# A nanobody against a DUF1653 domain-containing protein from Bacillales

Target sequence: MMYRHFKGGIYEFLQTAEHSETHEILVIYRNEDGKIYARPYEMFFGSVYVNGIEVPRFKKIEASVCE

Starting nanobody (VHH), numbered sequentially along the chain: QVKLQESGGGLVQPGGSLRLSCASSVPISKFSVGGWYRQAPGKQRELVAGIASSGFLLYADSVKGRFTISRDDAKNTVFLQMNSLTTEDTAVYYCNANSYTDGKKSSYWGQGTQVTVSS

Predicted structure:
């Protein structure tokens, strides 16, 4: 499953994980160079403001959608 | 003021089903994620199921294949269909919704609805 970050980068969603100490749910994802990251799942699916417009931090890339 | 109100809890026999509803006082499209948590006596609150604004679904391993989360934007309601219930599912179930914009997180909780699975 692929997502576009609001700054333009492409990331592959891999899975979710639970932080063993805090029990926070993390999204595990990979950039185009293969580096793996973790981010709170609420933040991954949250929003940011770009030029005063609220947009998804990560927008799902769907095969049937042309923009 | 955001208000979340659960309904649909109750007493059910093992193998039975229940459908929980969480009505929101504001459009549920406002939230980045919404979902259900549960807490049994003496245990920590745990995630049961989540639904993100993108449509991404998340389930605890213990409920996969038995529980289904969904939403109806026109009714401002999130649902949890619970099938094949066991005594291990007995808990207070809480509706939760989060707004996460530009590093600001707002988290809202319902008051909970009791689910009791007993023979």
């Amino acid at each position: 499953m692929m997502y576009r970050h609001f700054k333009g980068g492409i990331y592959e969603f891999l899975q979710t994980a639970e932080h063993s100490e805090t029990h926070e749910i993390l999204v595990i994802y990979r950039n185009e160079d293969g580096k793996i990251y973790a981010r709170p799942y609420e933040m991954f699916f949250g929003s940011v403001y770009v030029n005063g417009i609220e947009v998804p931090r990560f927008k799902k890339i769907e095969a049937s959608v042309c923009e | 003021q955001v208000k979340l109100q659960e309904s649909g809890g109750g007493l059910v026999q093992p193998g039975g089903s229940l459908r929980l509803s969480c009505a929101s006082s504001v459009p549920i499209s406002k939230f980045s994620v919404g979902g259900w948590y549960r807490q049994a006596p003496g245990k920590q609150r745990e995630l049961v199921a989540g639904i993100a604004s993108s449509g991404f679904l998340l389930y605890a391993d213990s409920v996969k294949g038995r529980f289904t989360i969904s939403r109806d934007d026109a009714k401002n309601t999130v649902f949890l269909q619970m099938n094949s219930l066991t005594t291990e599912d007995t808990a207070v179930y809480y509706c939760n919704a989060n707004s996460y914009t530009d590093g600001k997180k707002s988290s809202y909780w319902g008051q909970g609805t009791q689910v009791t699975v007993s023979s």

All structures and effects on binding come from computation, not from experiment.

## The loops around target Phe45 and Ser47

Step 1 is V33K+S54A+Y100R. Binder Val33 sits against target Tyr41, Glu42 and Phe45, and binder Ser54 against Phe45. Binder Tyr100 covers target Glu42 and Met43 and pairs backbones with Ser47. With these substitutions, predicted binding comes out weaker than for the starting sequence. No reliable pose emerges; two new positive charges may suit this partly nonpolar patch poorly.

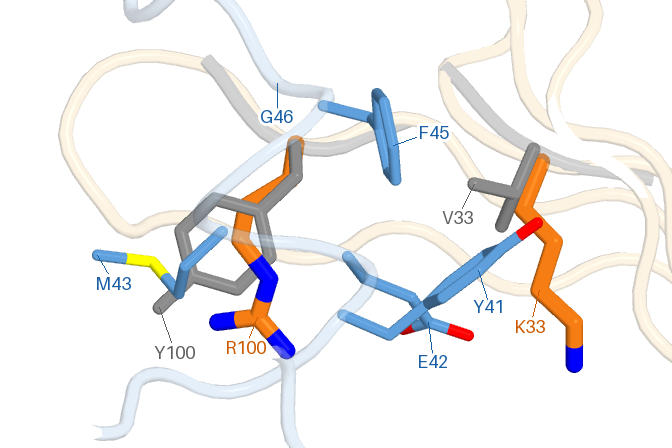
Y100R and V33K by target Tyr41, Glu42, Met43 and Phe45, with old side chains gray, new ones orange and target residues blue. These views use one predicted model apiece and draw its polar contacts as dashes; the text follows the consensus of the predictions, so the two can differ.

Step 2, A52D+S54V+L58N, changes CDR2, where Ala52 and Ser54 touch target Phe45 and Leu58 meets target Thr16 and Tyr41. The set is predicted to weaken binding. Its contacts are uncertain, but a carboxylate beside a phenyl ring and the loss of leucine's nonpolar surface are plausible costs.

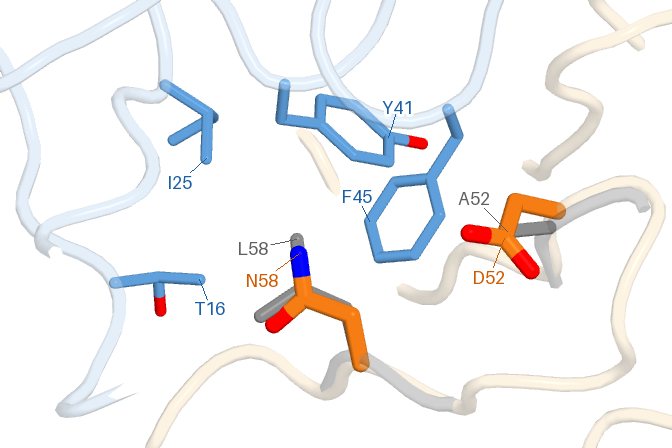
L58N and A52D, overlaid on the parent pose, near target Thr16, Ile25, Tyr41 and Phe45.

Step 3 is T101V+G103D in CDR3. Binder Thr101 contacts target Ser47, Tyr49 and Glu54, hydrogen bonding to the last, while binder Gly103 grazes target Arg57. The prediction is greatly enhanced binding, and this becomes the parent sequence. Val101 rests on target Tyr49, Asp103 brushes target Met43, and the backbone of binder Asp102 gains a hydrogen bond to target Arg57. The loop may seat better, though neither substitution can be credited alone.

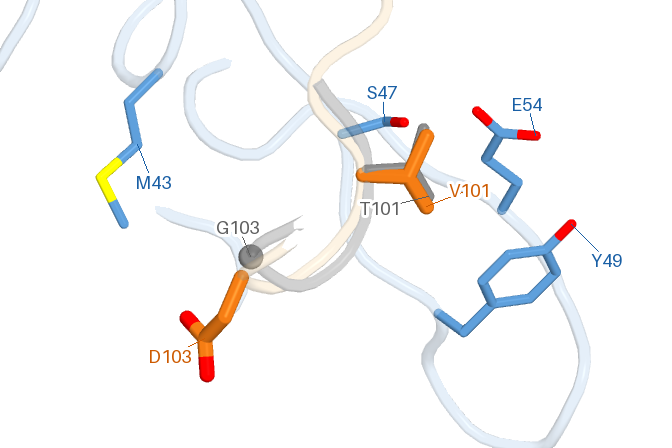
T101V and G103D with target Met43, Ser47, Tyr49 and Glu54.

Step 4 is F56Y+Y100V+D102Y. Binder Phe56 lies against target Phe13 and Phe45, and binder Tyr100 against target Glu42 and Met43. Binder Asp102 touches target Val48 and hydrogen bonds to Ser47, Tyr49 and Arg57. The computed consequence for complex formation is a large loss, with no dependable pose. Valine may cover too little of the target helix, or Tyr102 may crowd the neighboring strand.

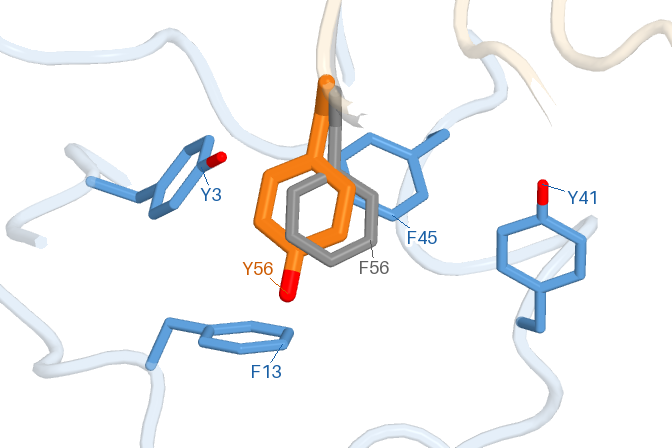
F56Y, overlaid on the parent pose, among target Tyr3, Phe13, Tyr41 and Phe45.

Step 5, V33H+D102W+D103M, replaces binder Val33 on the target's Tyr41 to Phe45 patch, Asp102 along its Ser47 strand, and Asp103, which skims target Met43. Modelled binding comes out far weaker than for the parent sequence. The binder cannot be placed reliably, perhaps because histidine and tryptophan need more room than these sites offer.

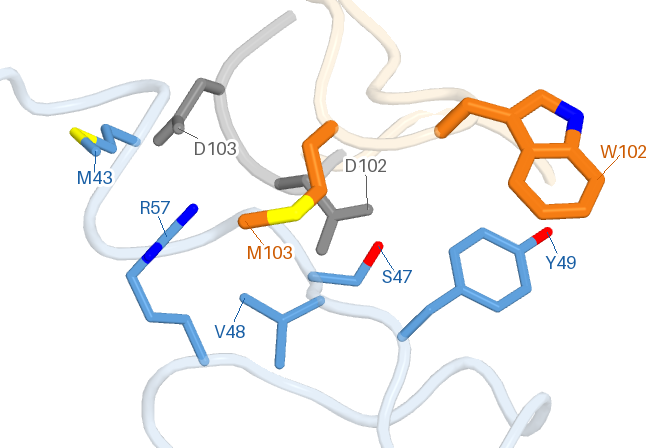
D102W and D103M, overlaid on the parent pose, by target Met43, Val48, Tyr49 and Arg57.

Step 6 is S32L+L58G+N98L. Binder Ser32, in CDR1, lightly touches target Glu42, Phe45 and Gly46; Leu58 leans on target Thr16 and Tyr41, and Asn98 on target Glu42. The combination is expected to weaken binding sharply. No clear pose results, but glycine gives up a packing side chain, and leucines probably make poor neighbors for a glutamate.

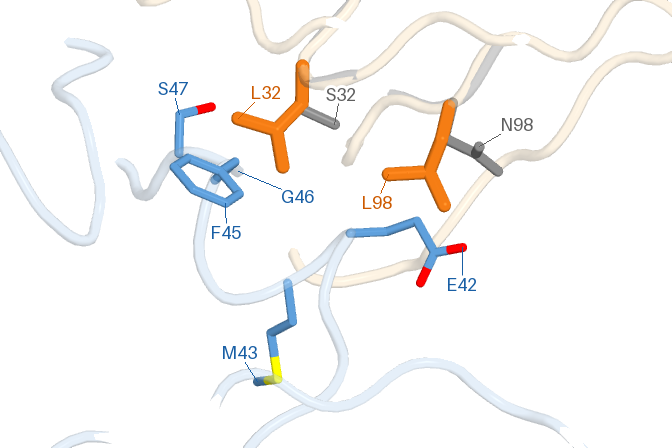
S32L and N98L, overlaid on the parent pose, near target Glu42, Met43, Phe45 and Gly46.

Step 7 is A52S+L58I+D102G, at binder sites facing target Phe45, Thr16 and Tyr41, and the Ser47 strand, respectively. The predicted call is reduced binding. Ser52 and Ile58 keep their predecessors' partners, and binder Val101 now reaches target Glu54. Gly102 retains backbone bonds to target Ser47 and Arg57 but loses Val48 and Tyr49. Those losses, or isoleucine's different shape, may contribute.

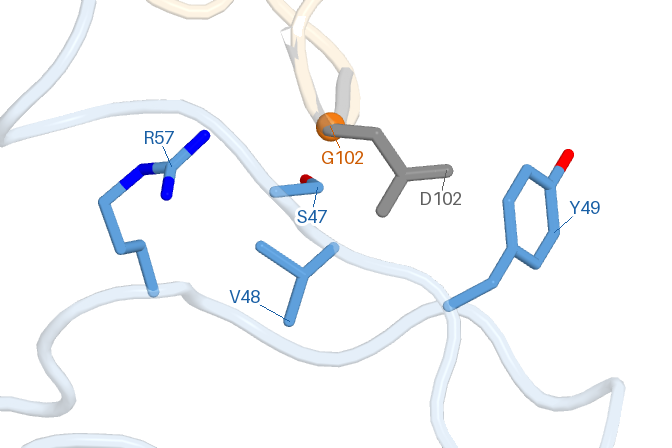
D102G beside target Ser47, Val48, Tyr49 and Arg57.

Step 8, F56V+D102W, replaces the binder ring on target Phe13 and Phe45 and the aspartate beside target Val48. The modelled effect on complex formation is a large loss. The geometry is unresolved; valine probably underfills the aromatic site, while tryptophan may obstruct the backbone pairing.

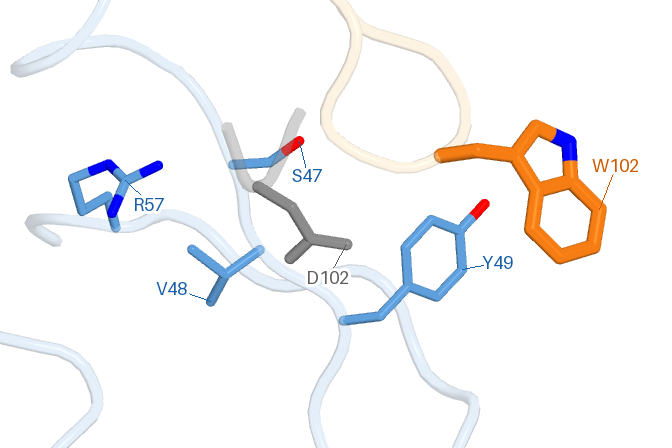
D102W, overlaid on the parent pose, beside target Ser47, Val48, Tyr49 and Arg57.

## CDR2 and the target's aromatic patch

Step 9 is A52S+F56Y+L57P. Binder Ala52 touches target Phe45, Phe56 touches target Phe13 and Phe45, and Leu57 has no lasting contact. Predicted binding comes out about equal to the parent sequence, which is kept. The Ser52 and Tyr56 backbones hydrogen bond to target Tyr41, which Pro57 grazes, and Tyr56 adds target Thr16. However, binder Val33, Gln44 and Leu47 lose target Phe45, His23 and Ile25, respectively, so gains and losses may cancel.

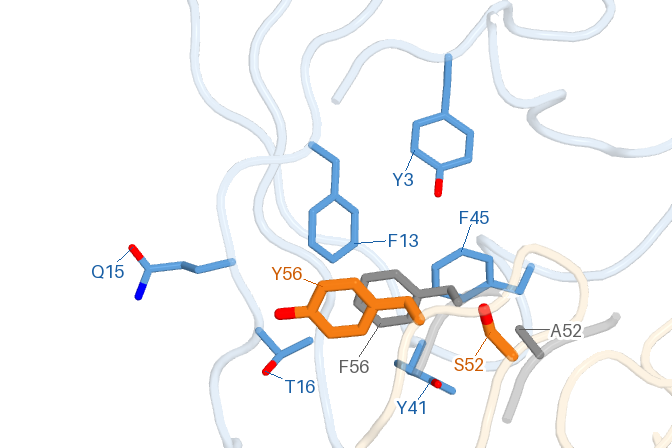
F56Y and A52S with target Phe13, Thr16, Tyr41 and Phe45.

Step 10 is G50F+N98R+D102W. Binder Gly50 only just reaches target Tyr41, Asn98 meets target Glu42, and Asp102 lines the target's Ser47 strand. The set is predicted to weaken binding greatly and yields no trustworthy pose. Arginine could in principle pair with the glutamate, but three enlargements probably overfill the interface.

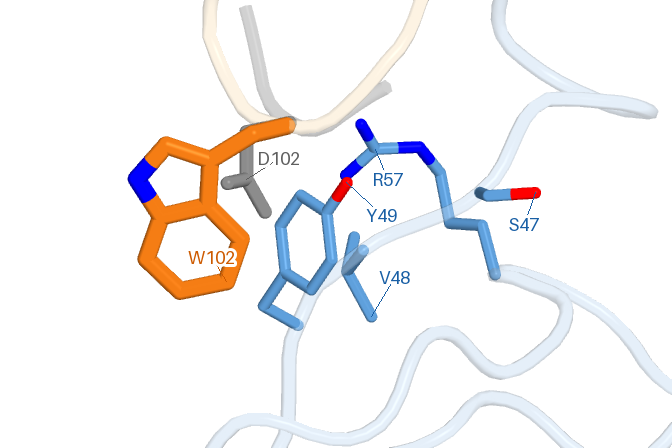
D102W with target Ser47, Val48, Tyr49 and Arg57.

Step 11, G50L+F56Y+N98E, alters the binder residues beside target Tyr41, on Phe13 and Phe45, and against Glu42. The computed verdict is much reduced binding, with contacts undetermined. Glu98 may repel target Glu42, and Leu50 may collide with target Tyr41.

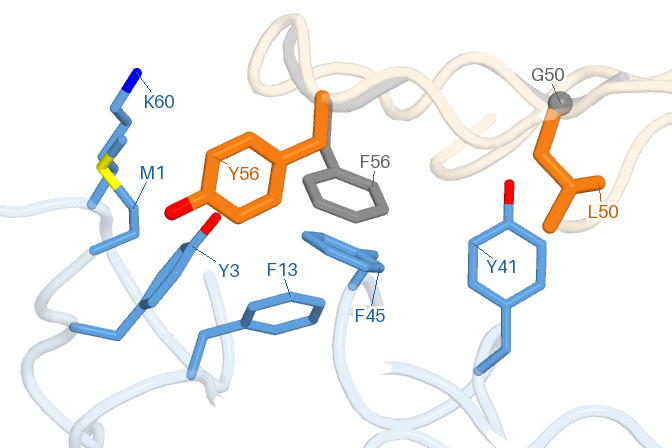
F56Y and G50L, overlaid on the parent pose, near target Tyr3, Phe13, Tyr41 and Phe45.

Step 12, G50I+V101L, enlarges the binder glycine near target Tyr41 and the valine on target Tyr49. The expected consequence is a large loss in complex formation. No pose is convincing. Bulk at position 50 is again a suspect, although Leu101 could also unseat CDR3.

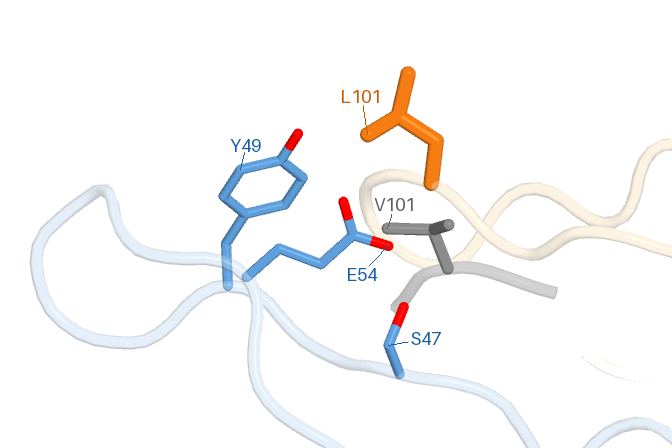
V101L, overlaid on the parent pose, by target Ser47, Tyr49 and Glu54.

Step 13 is A52S+S54Q+F56Y. Binder Ala52 and Phe56 both rest on target Phe45, the latter also on Phe13, while binder Ser54 skims target Tyr3 and Phe45. Predicted binding comes out stronger, and the variant becomes the parent sequence. Ser52 stays on target Phe45 and Tyr56 adds target Thr16. Gln54 lies against target Lys59 and hydrogen bonds to the backbone of Phe58 and Lys60. Its longer reach to these backbone groups is a likely reason, since step 9 shares the other two substitutions, although L57P clouds that comparison.

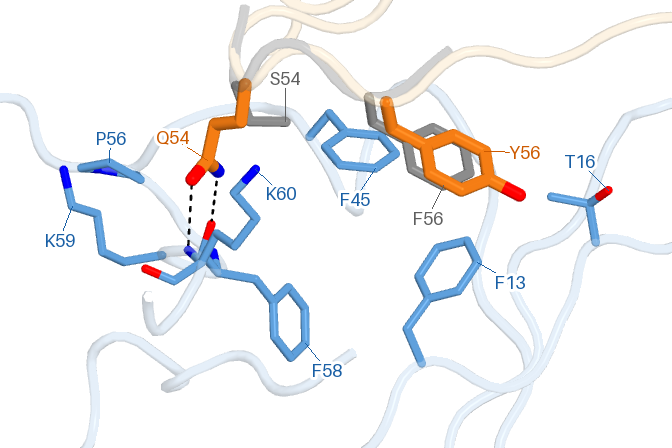
F56Y and S54Q with target Phe13, Thr16, Phe45, Phe58, Lys59 and Lys60.

## CDR2 and CDR3 across the target helix and strand

Step 14 is S53D+L58P+Y100F. Binder Ser53 hydrogen bonds to the backbone of target Phe45, Leu58 contacts target Thr16, Ile25 and Tyr41, and Tyr100 covers target Glu42 and Met43. Together the substitutions are predicted to weaken binding severely, leaving no settled pose. Aspartate cannot donate a hydrogen bond as serine does, and proline may distort CDR2, so the milder Y100F is hard to judge.

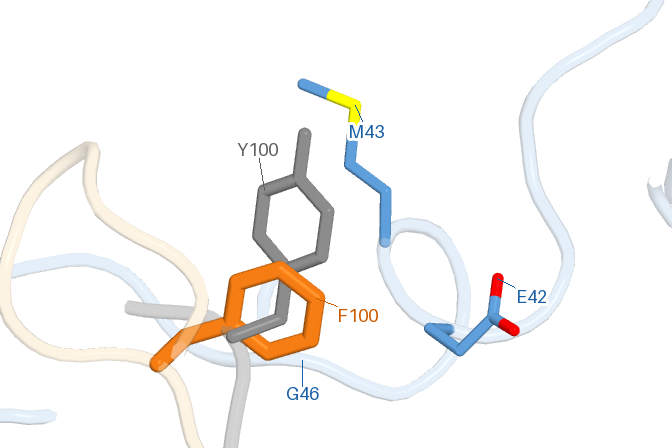
Y100F, overlaid on the parent pose, near target Glu42, Met43 and Gly46.

Step 15 is G50R+Y100R+D103N. Binder Gly50 and Asp103 make glancing contact with target Tyr41 and Arg57, respectively, and Tyr100 lies on the target helix. The prediction is sharply reduced binding. Placement is unreliable, but arginine is probably too large at 50 and a poor replacement for the ring at 100.

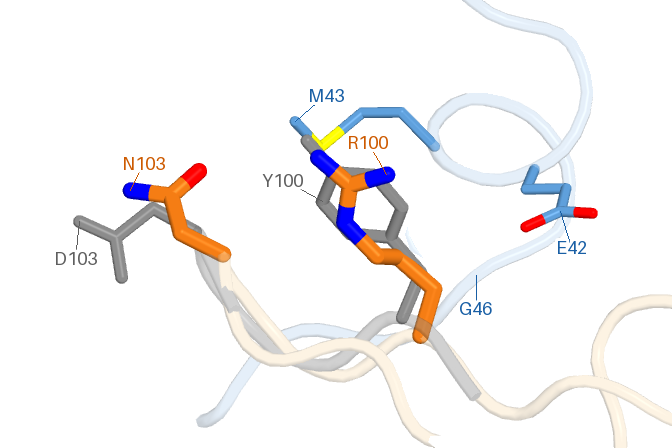
Y100R and D103N with target Glu42, Met43 and Gly46.

Step 16 is G50S+S99R+D102G. Binder Gly50 grazes target Tyr41, Ser99 has no consistent partner, and Asp102 engages target Ser47, Val48, Tyr49 and Arg57. The computed consequence for complex formation is a gain, and all three enter the parent sequence. Ser50 touches and hydrogen bonds to target Tyr41, Arg99 forms a salt bridge with target Glu54, and Gly102 keeps only its backbone bonds to target Ser47 and Arg57. Some packing shifts elsewhere. Because D102G also appears in the weaker step 7, the two new polar contacts are the likelier source.

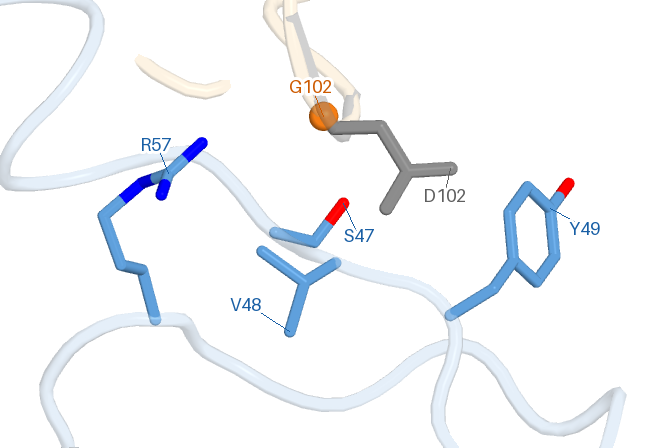
D102G alongside target Ser47, Val48, Tyr49 and Arg57.

Step 17 is S32W+Q54M+L58T. Binder Ser32 now bonds to the backbone of target Glu42 and touches Phe45, Gln54 bonds to target Phe58 and Lys60, and Leu58 sits on target Ile25 and Tyr41. Modelled binding comes out far weaker than for the parent sequence, without a credible pose. Methionine lacks the amide that makes glutamine's side-chain bonds, and tryptophan may not fit against the helix.

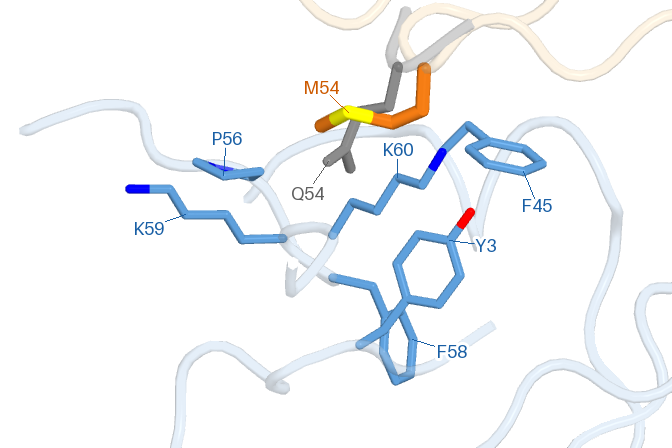
Q54M among target Tyr3, Phe45, Phe58, Lys59 and Lys60.

Step 18, Y100S+G102E, changes both binder residues that pair backbones with target Ser47; Tyr100 also covers target Glu42 and Met43. The pair is expected to weaken binding greatly. New contacts cannot be assigned, but serine forfeits the ring's packing, and glutamate may be too long for a site that accepts aspartate or glycine.

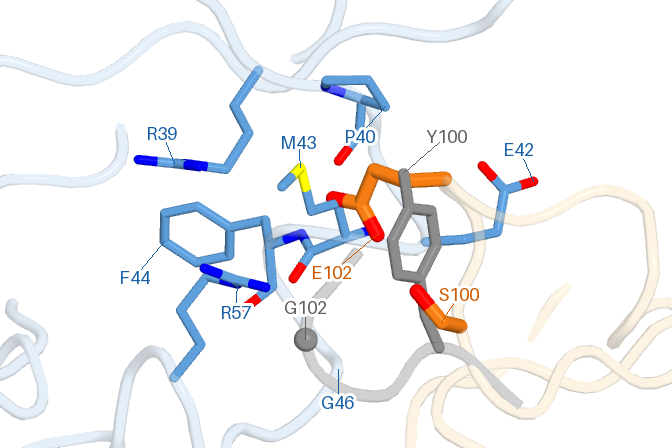
G102E and Y100S, overlaid on the parent pose, near target Glu42, Met43, Gly46 and Arg57.

Step 19 is S50N+S53A+L58A. Binder Ser50 bonds to target Tyr41 and Ser53 to the target's Phe45 backbone, while Leu58 rests on target Ile25 and Tyr41. The predicted call is much reduced binding. Asn50 still touches target Tyr41 but without the hydrogen bond, Ala53 loses steady contact, and Ala58 scarcely reaches that tyrosine. A few new CDR3 contacts, including a salt bridge from Lys105 to target Glu42, apparently cannot compensate for a loosened CDR2.

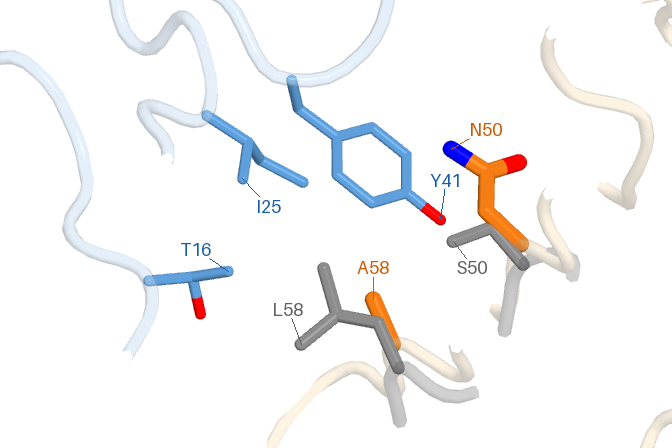
L58A and S50N with target Thr16, Ile25 and Tyr41.

## The whole interface

The best design is that of step 16, carrying G50S+A52S+S54Q+F56Y+S99R+T101V+D102G+G103D. It is predicted to bind far better than the start, and its interface is modelled with confidence.

Final sequence: QVKLQESGGGLVQPGGSLRLSCASSVPISKFSVGGWYRQAPGKQRELVASISSQGYLLYADSVKGRFTISRDDAKNTVFLQMNSLTTEDTAVYYCNANRYVGDKKSSYWGQGTQVTVSS

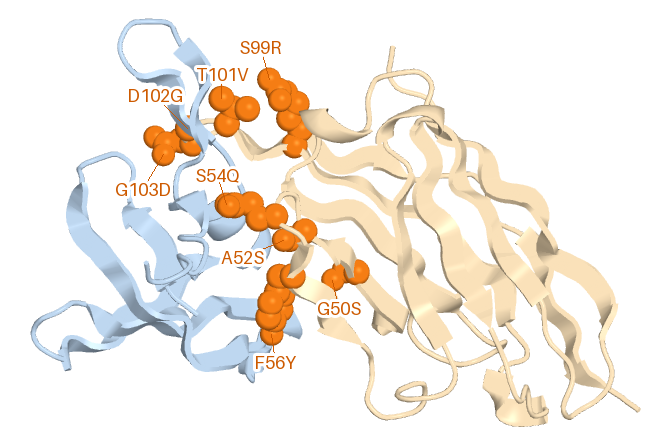
The final complex, with the target pale blue, the binder pale orange and side chains that differ from the start as orange spheres.

The predictions favor a CDR2 that covers target Phe13, Tyr41 and Phe45, with an aromatic ring at binder position 56 and leucine at 58. Around these they favor polar groups of matching reach: serines at 50 and 53 for target Tyr41 and the Phe45 backbone, and glutamine at 54 for the backbone of target Phe58 and Lys60. Binder positions 32, 33 and 52 do best small.

In CDR3, they favor Asn98 and Tyr100 against target Glu42, Arg99 opposite target Glu54, and Val101 on target Tyr49, with glycine or aspartate at 102 preserving the backbone pairing with target Ser47.

Since every step combines substitutions, these preferences are inferences. On that basis, the predictions argue against bulky residues at binder positions 32, 33, 50 and 102, acidic residues at 52, 53 and 98, and replacing Leu58 or Tyr100.